Side-chain preferences of a minibinder against a DUF3077 protein

The binder covered a helical surface of a DUF3077 domain-containing protein from Pseudomonadaceae, where a patch rich in leucine and alanine lay between polar and charged residues. All structures were models, and computation rather than experiment decided whether a substitution strengthened, weakened or maintained binding.

Target sequence: MQTTLGLSPLRKSPNIDFTPLPPSSQPYRDVLFVNARAPSAHLFEAANQRMTALADLLRILESGSGGALAQETARLASALGLLLADAQALHEAAYLRSCEEERTASCQRAPDAISPSEAPA

Starting binder, 88 residues: GVTVEEEETDKELRITLRKPGKKEGRDLIFDLIFTPNPEKPDTTDVTIYLEIAGQRFEILKIEGVKNSRLKYYKEMFSENLKALRSAN

Backbone model:
């Protein structure tokens, strides 16, 4: 069975849930997606990579010559904004995923405990 | 390193993070501004400004964040921006 983007039944499966990045990251909601079911550690690392790049660009701005052209500084600020928007979206996805992983781990650690507590009769 | 100031008025909550620069006039200043959304009740707009060398830029705006999520946004941005102090 051949699938196409946007019509794939695998877009939402146990390990895949593609959700659009927010408007701060893109002008249209159909281009950039995050896999909200990726391991939370992978999502945190992706967010951290953006924050590291942002820190590097801020260091460049700190070391730049005084009187830099306003237009160049504005373009660098725009790039910083994109990095921050992506990092925020990834960090939020990672946090929500980590909460879900903790709930799943709790259920798997004590499967018998769920059965007795569900039917006190 | 990074200093944090918080100011709340009737119109906004403002959190200012300042990372001292190596040169005079090169401080990095982030303003995190939380303003009630006028069109969507129980929501807030989050705006982040960067100021360096006397120039101020809006670098992020998220409109209509649920008020129940504001603590997360406030903490997430504050912690991530404080971590930039290690860029010494």
């Amino acid at each position: 069975m051949q699938t196409t983007l946007g019509l794939s039944p695998l877009r939402k499966s146990p390990n895949i849930d593609f959700t659009p990045l927010p408007p701060s990251s893109q002008p249209y909601r159909d281009v950039l997606f995050v896999n909200a079911r990726a391991p939370s550690a992978h999502l945190f690392e992706a967010a951290n990579q953006r924050m590291t790049a942002l820190a590097d660009l801020l260091r460049i701005l700190e070391s730049g010559s005084g009187g830099a052209l306003a237009q160049e500084t504005a373009r660098l600020a725009s790039a910083l904004g994109l990095l921050l928007a992506d990092a925020q979206a990834l960090h939020e996805a990672a946090y929500l995923r980590s909460c879900e992983e903790e709930r799943t781990a709790s259920c798997q650690r004590a499967p018998d405990a769920i059965s007795p507590s569900e039917a006190p009769a | 390193g990074v200093t944090v100031e918080e100011e709340e008025t009737d119109k906004e909550l403002r959190i200012t993070l300042r990372k001292p620069g190596k040169k005079e006039g090169r401080d990095l200043i982030f303003d995190l501004i939380f303003t009630p959304n006028p069109e969507k009740p129980d929501t807030t707009d989050v705006t982040i400004y960067l100021e360096i060398a006397g120039q101020r830029f809006e670098i992020l705006k998220i409109e209509g964040v649920k008020n129940s999520r504001l603590k997360y946004y406030k903490e997430m941005f504050s912690e991530n921006l404080k971590a930039l102090r290690s860029a010494n």

The binder laid several strands and a helix across this surface. Each step below altered the running best, initially the starting design, and its substitutions were carried forward only if they improved on it. Residues belong to the binder unless assigned to the target.

The first step, Q55F/Y73F, replaced a strand glutamine resting on target A70 and a helix tyrosine hydrogen-bonded to target Q88 and E92. Predicted binding was about the same. The phenylalanines still met target A70 and Q88, but position 73 lost its hydrogen bonds. Either both changes mattered little or their effects cancelled.

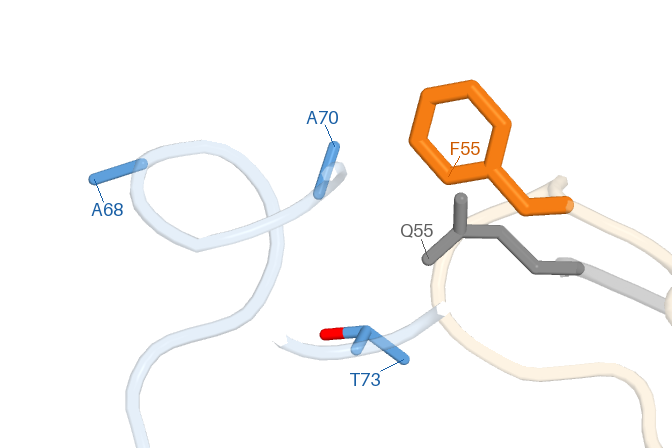
Q55F near target A68, A70 and T73, with the old side chain gray, the new one orange and target residues blue. These views use one predicted model apiece and draw its polar contacts as dashes; only those that persist from model to model count as bonds in the text.

L84V shortened a helix residue lying against target L54, A55 and L58. The variant roughly matched the running best in silico. Valine kept those partners and added target M51, suggesting that either aliphatic side chain could fit.

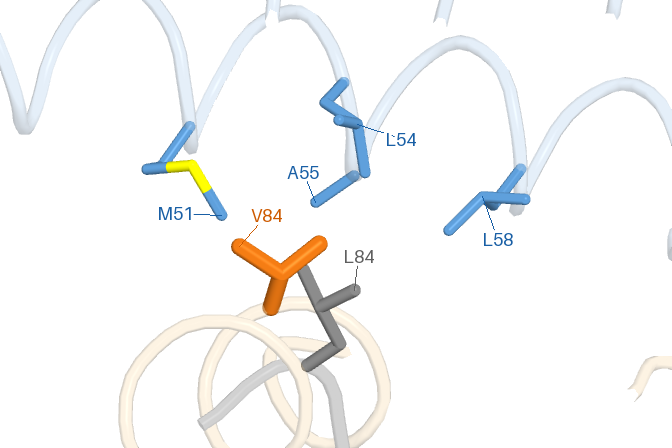
L84V beside target M51, L54, A55 and L58.

R26S/M76N changed a loop arginine hydrogen-bonded to the backbone of target L61 and a helix methionine touching target Q88 and H91. The pair was predicted to bind worse. The binder could not be placed reliably, so the loss could not be traced to either shorter side chain.

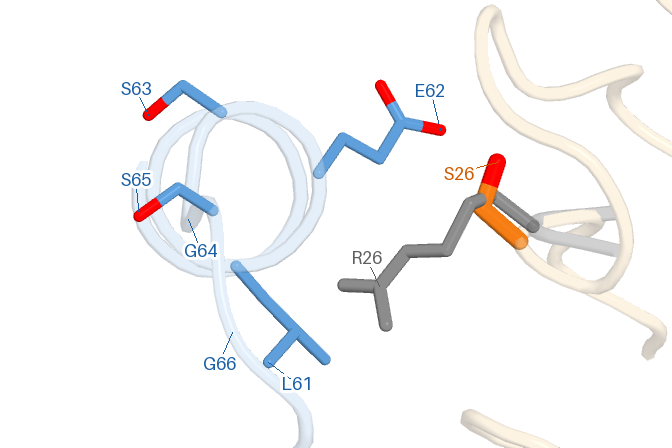
R26S near target L61, E62 and S63.

I59L/L84V combined the same valine substitution with a change to a strand isoleucine that contacted target A77 and L84. The modelled interaction got stronger, and both substitutions were carried forward. L59 additionally reached target G81, while V84 kept the original contacts. Since valine alone had been neutral, leucine settling over the small glycine probably contributed, although I59L was never tested alone.

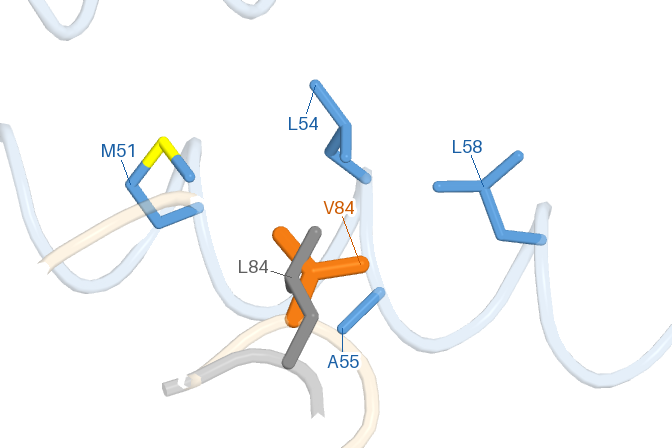
L84V with target M51, L54, A55 and L58.

K61Y altered a strand residue whose backbone hydrogen-bonded to target S24. It underperformed in silico. That bond survived, but R69 and Y73 lost their recently gained packing against target L96 and E92, respectively, hinting at an indirect effect.

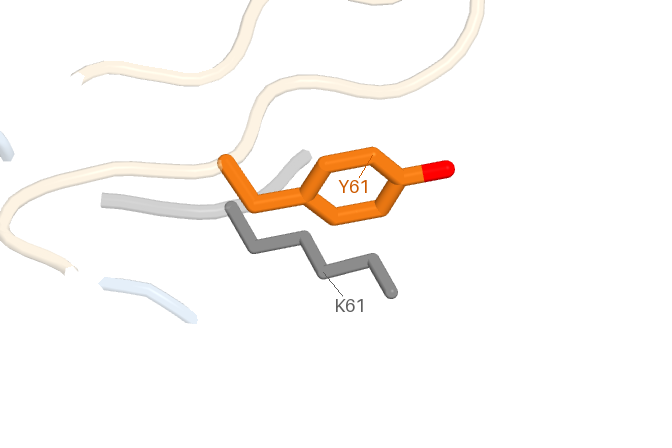
K61Y, with no target residue close enough to be drawn.

F57M replaced a strand ring spread across target T73, A74 and A77. The result was a poorer predicted binder. Methionine reached only target T73, probably because a narrow, flexible chain covered the alanines less well than a flat ring.

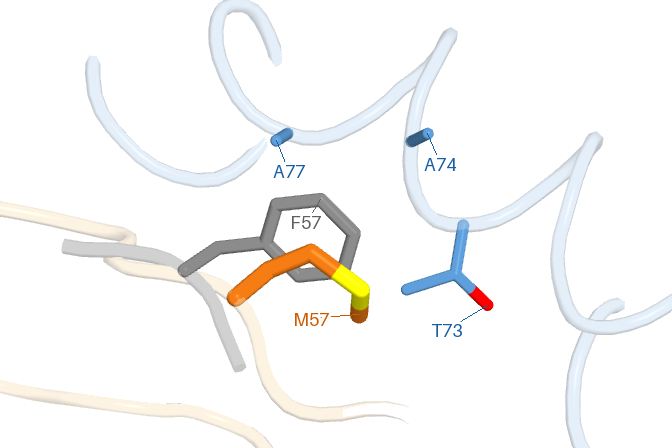
F57M against target T73, A74 and A77.

Further along that strand, I62M changed a residue leaning on target Q88. This substitution was expected to hurt. Methionine preserved the contact, while R69 parted from target L96. The branched isoleucine may have held the strand more firmly.

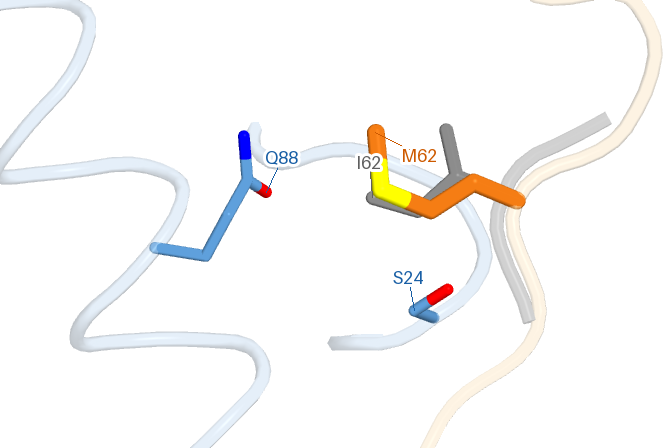
I62M near target S24 and Q88.

I48L moved the branch point of a strand side chain touching target L84. The variant was predicted to bind far worse. Leucine still met that residue, but contacts along the binder helix changed, and Y72 lost its hydrogen bond to the backbone of target H91. Branching further from the backbone may have disturbed the surrounding packing.

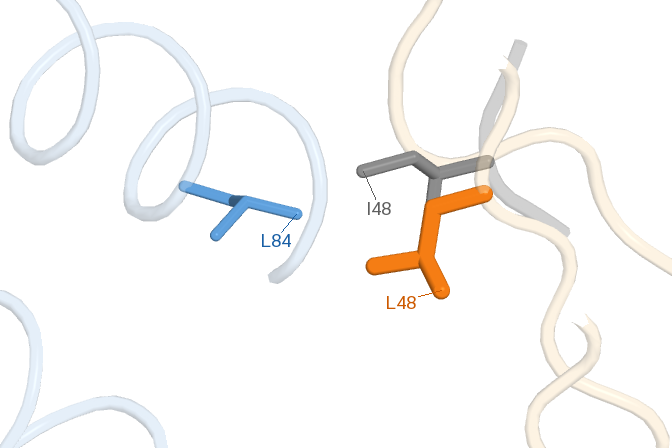
I48L beside target L84.

L28Y enlarged a strand residue seated on target L58. The modelled interaction got weaker. Tyrosine kept the same partner and A87 gained contact with target R59, but Y72 and Y73 lost interactions with target H91 and E92. The larger ring perhaps changed how the binder sat.

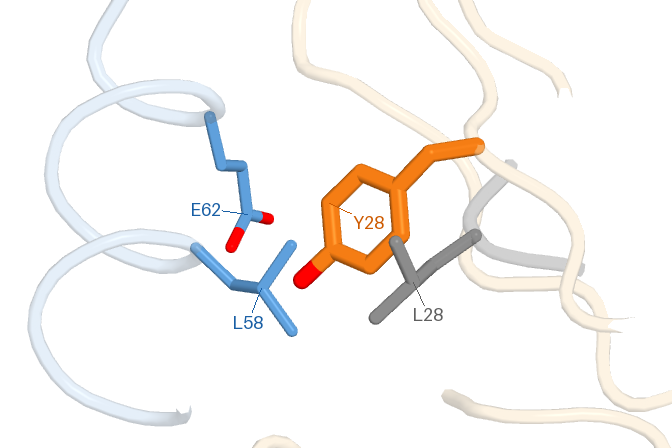
L28Y near target L58 and E62.

Q55K/V84L put lysine at the position touching target A70 and restored leucine against target L54, A55 and L58. Together they underperformed the running best in silico. Local contacts remained, and leucine added target M51, but hydrogen bonds from K61 to target S24 and from Y72 to the backbone of target H91 disappeared. Each substitution's share was unresolved.

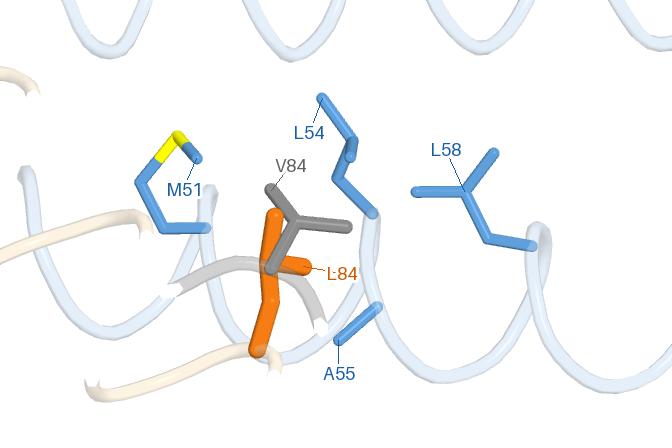
V84L among target M51, L54, A55 and L58.

I48V trimmed one carbon from the isoleucine facing target L84. This variant was a better predicted binder and became the running best. Valine retained the contact, and no new interaction explained the gain. Taken with I48L, the result suggested a tight site suited to a small, beta-branched side chain, a shape that strands also favor.

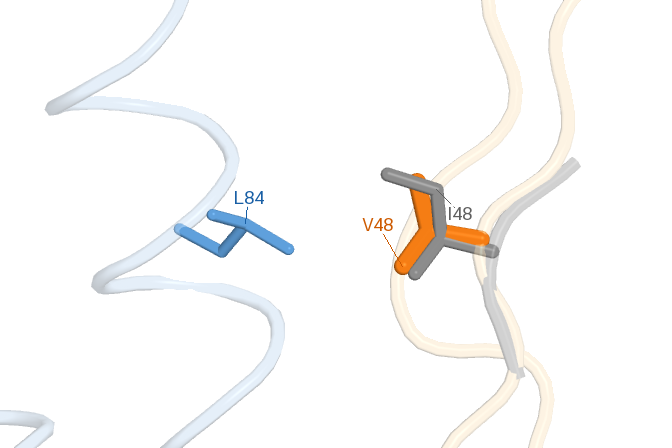
I48V beside target L84.

F57A removed the ring covering target T73, A74 and A77. The modelled interaction became much weaker. Alanine only grazed target A77, and L60 lost contact with target Q88. As with methionine, the likely cost was leaving this shallow patch uncovered.

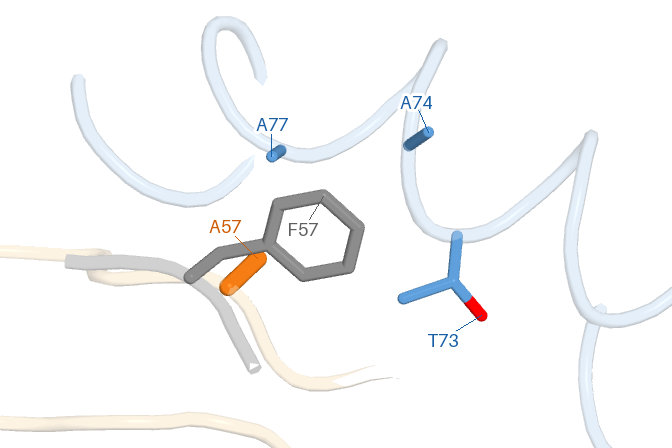
F57A against target T73, A74 and A77.

L50K introduced a charge at a strand position in light contact with target L58 and L80. It gave a far poorer predicted binder, for which no dependable arrangement of the complex emerged. Burying lysine among leucines was presumably costly, however modest the original contacts looked.

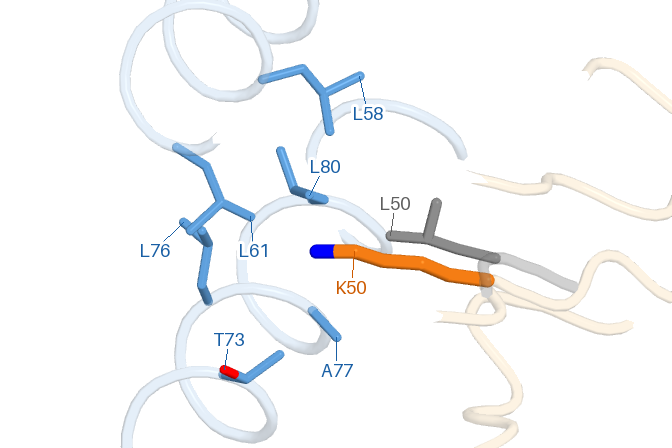
L50K laid onto the earlier design's pose, near target L58, L61 and L80.

Y73F, now on its own, removed the hydroxyl from a tyrosine that lay on target Q88 and hydrogen-bonded to target E92. It was predicted to bind worse. The ring stayed on target Q88, but the hydrogen bond vanished, as did one from Y72 to the backbone of target E92. The hydroxyl thus appeared useful here; earlier, Q55F or the different background may have masked its loss.

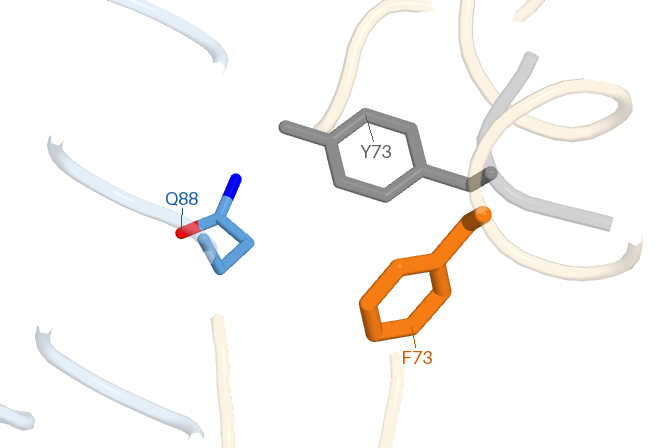
Y73F near target Q88, with the old binder laid onto the new pose.

K19E reversed the charge of a strand lysine that formed a salt bridge with target E62. The modelled interaction was essentially unchanged, even though two negative groups now lay close together. The bridge may have contributed little, or a new hydrogen bond from Y73 to target Q88 may have compensated.

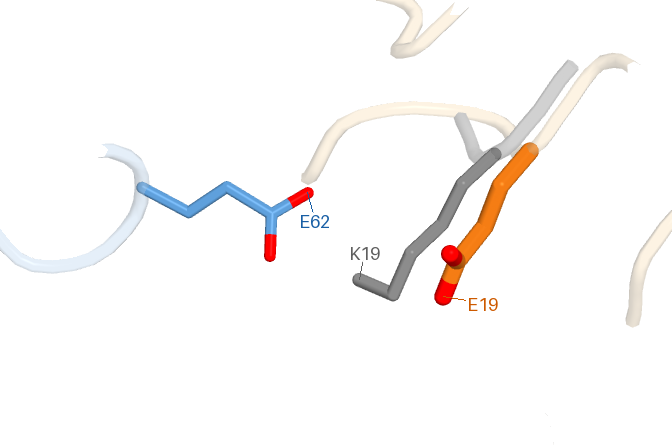
K19E beside target E62.

L81V shortened a helix leucine that only brushed target M51 and L84. The variant underperformed by a wide margin in silico. Valine made no persistent target contact, and Y72 lost its hold on target E92. Leucine may have supported the binder's own fold, particularly as valine is less favorable in helices.

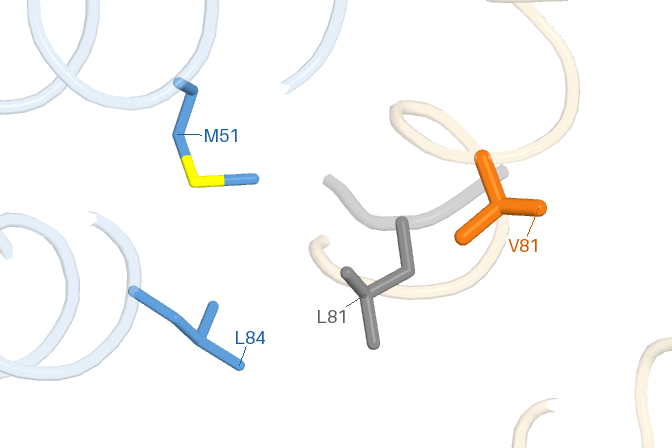
L81V near target M51 and L84.

L28F/F57Y enlarged both the leucine on target L58 and the ring on target T73, A74 and A77. The pair was expected to hurt greatly. F28 left target L58 for target L61 and E62, while Y57 kept its partners and Q55 lost target A70. Extra bulk at 28 or a poorly accommodated hydroxyl at 57 could have been responsible.

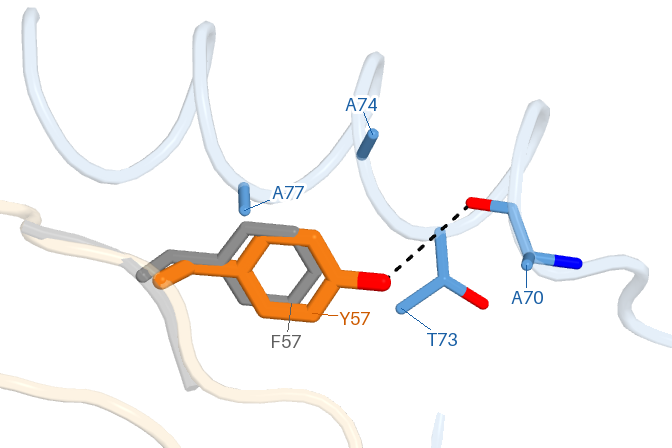
F57Y against target A70, T73, A74 and A77.

V84K placed lysine where valine met target L54, A55 and L58. Predicted binding worsened. Lysine found no stable partner and the binder shifted on the target, consistent with a nonpolar patch that accepted valine or leucine more readily than a charge.

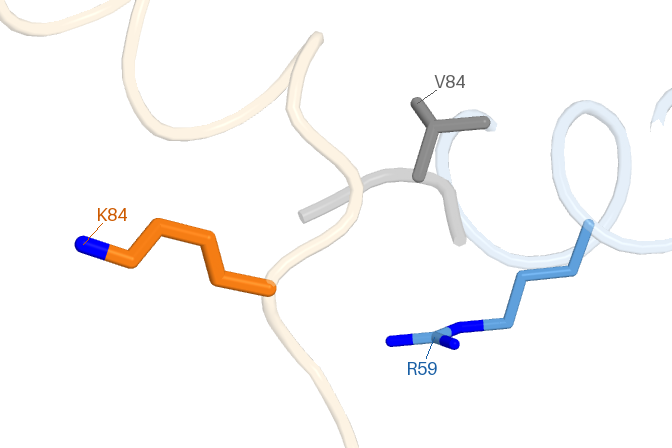
V84K near target R59, with the old binder laid onto the new pose.

R85L replaced a helix arginine that formed a salt bridge with target E62 but also sat near the positive target R59. It outperformed the running best in silico and was retained. Leucine had no lasting contact with the target, so relief of repulsion may have outweighed the lost bridge.

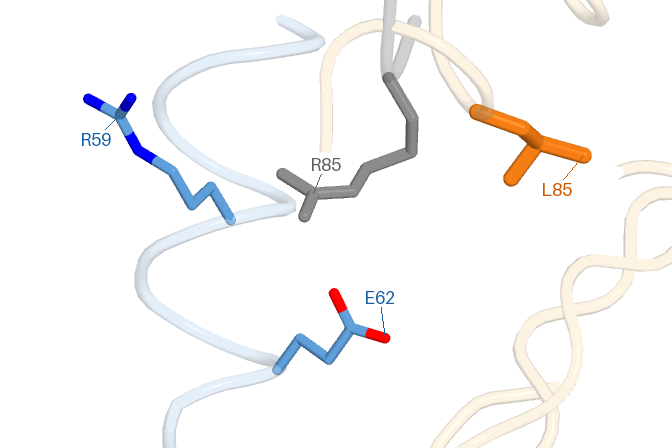
R85L near target R59 and E62.

The best design overall carried I48V/I59L/L84V/R85L. It was predicted to bind far better than the start, with a confidently modelled interface.

Final binder: GVTVEEEETDKELRITLRKPGKKEGRDLIFDLIFTPNPEKPDTTDVTVYLEIAGQRFELLKIEGVKNSRLKYYKEMFSENLKAVLSAN

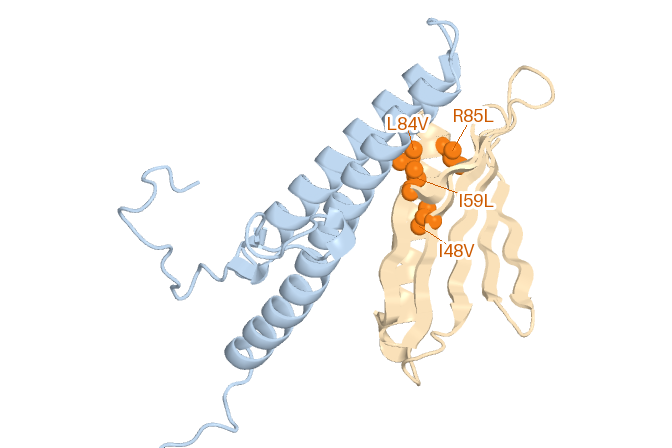
The final complex, with the target pale blue, the binder pale orange and side chains that differ from the start as orange spheres.

The predictions favored a closely fitted nonpolar center: phenylalanine at 57 over target T73, A74 and A77, and valine at 48 against target L84. They also favored, as a pair, leucine at 59 over target G81 and valine at 84 against target L54 and A55. Leucines at 28, 50 and 81, lysine at 61 and isoleucine at 62 were best left in place. At the polar end, R69, Y72 and Y73 supplied a salt bridge and hydrogen bonds around target H91 and E92, while near target R59 an uncharged leucine at 85 was preferred to arginine. The predictions disfavored lysine at 50 or 84, leucine at 48, aromatic bulk at 28, loss of the ring at 57 and, when tested alone, loss of the hydroxyl at 73.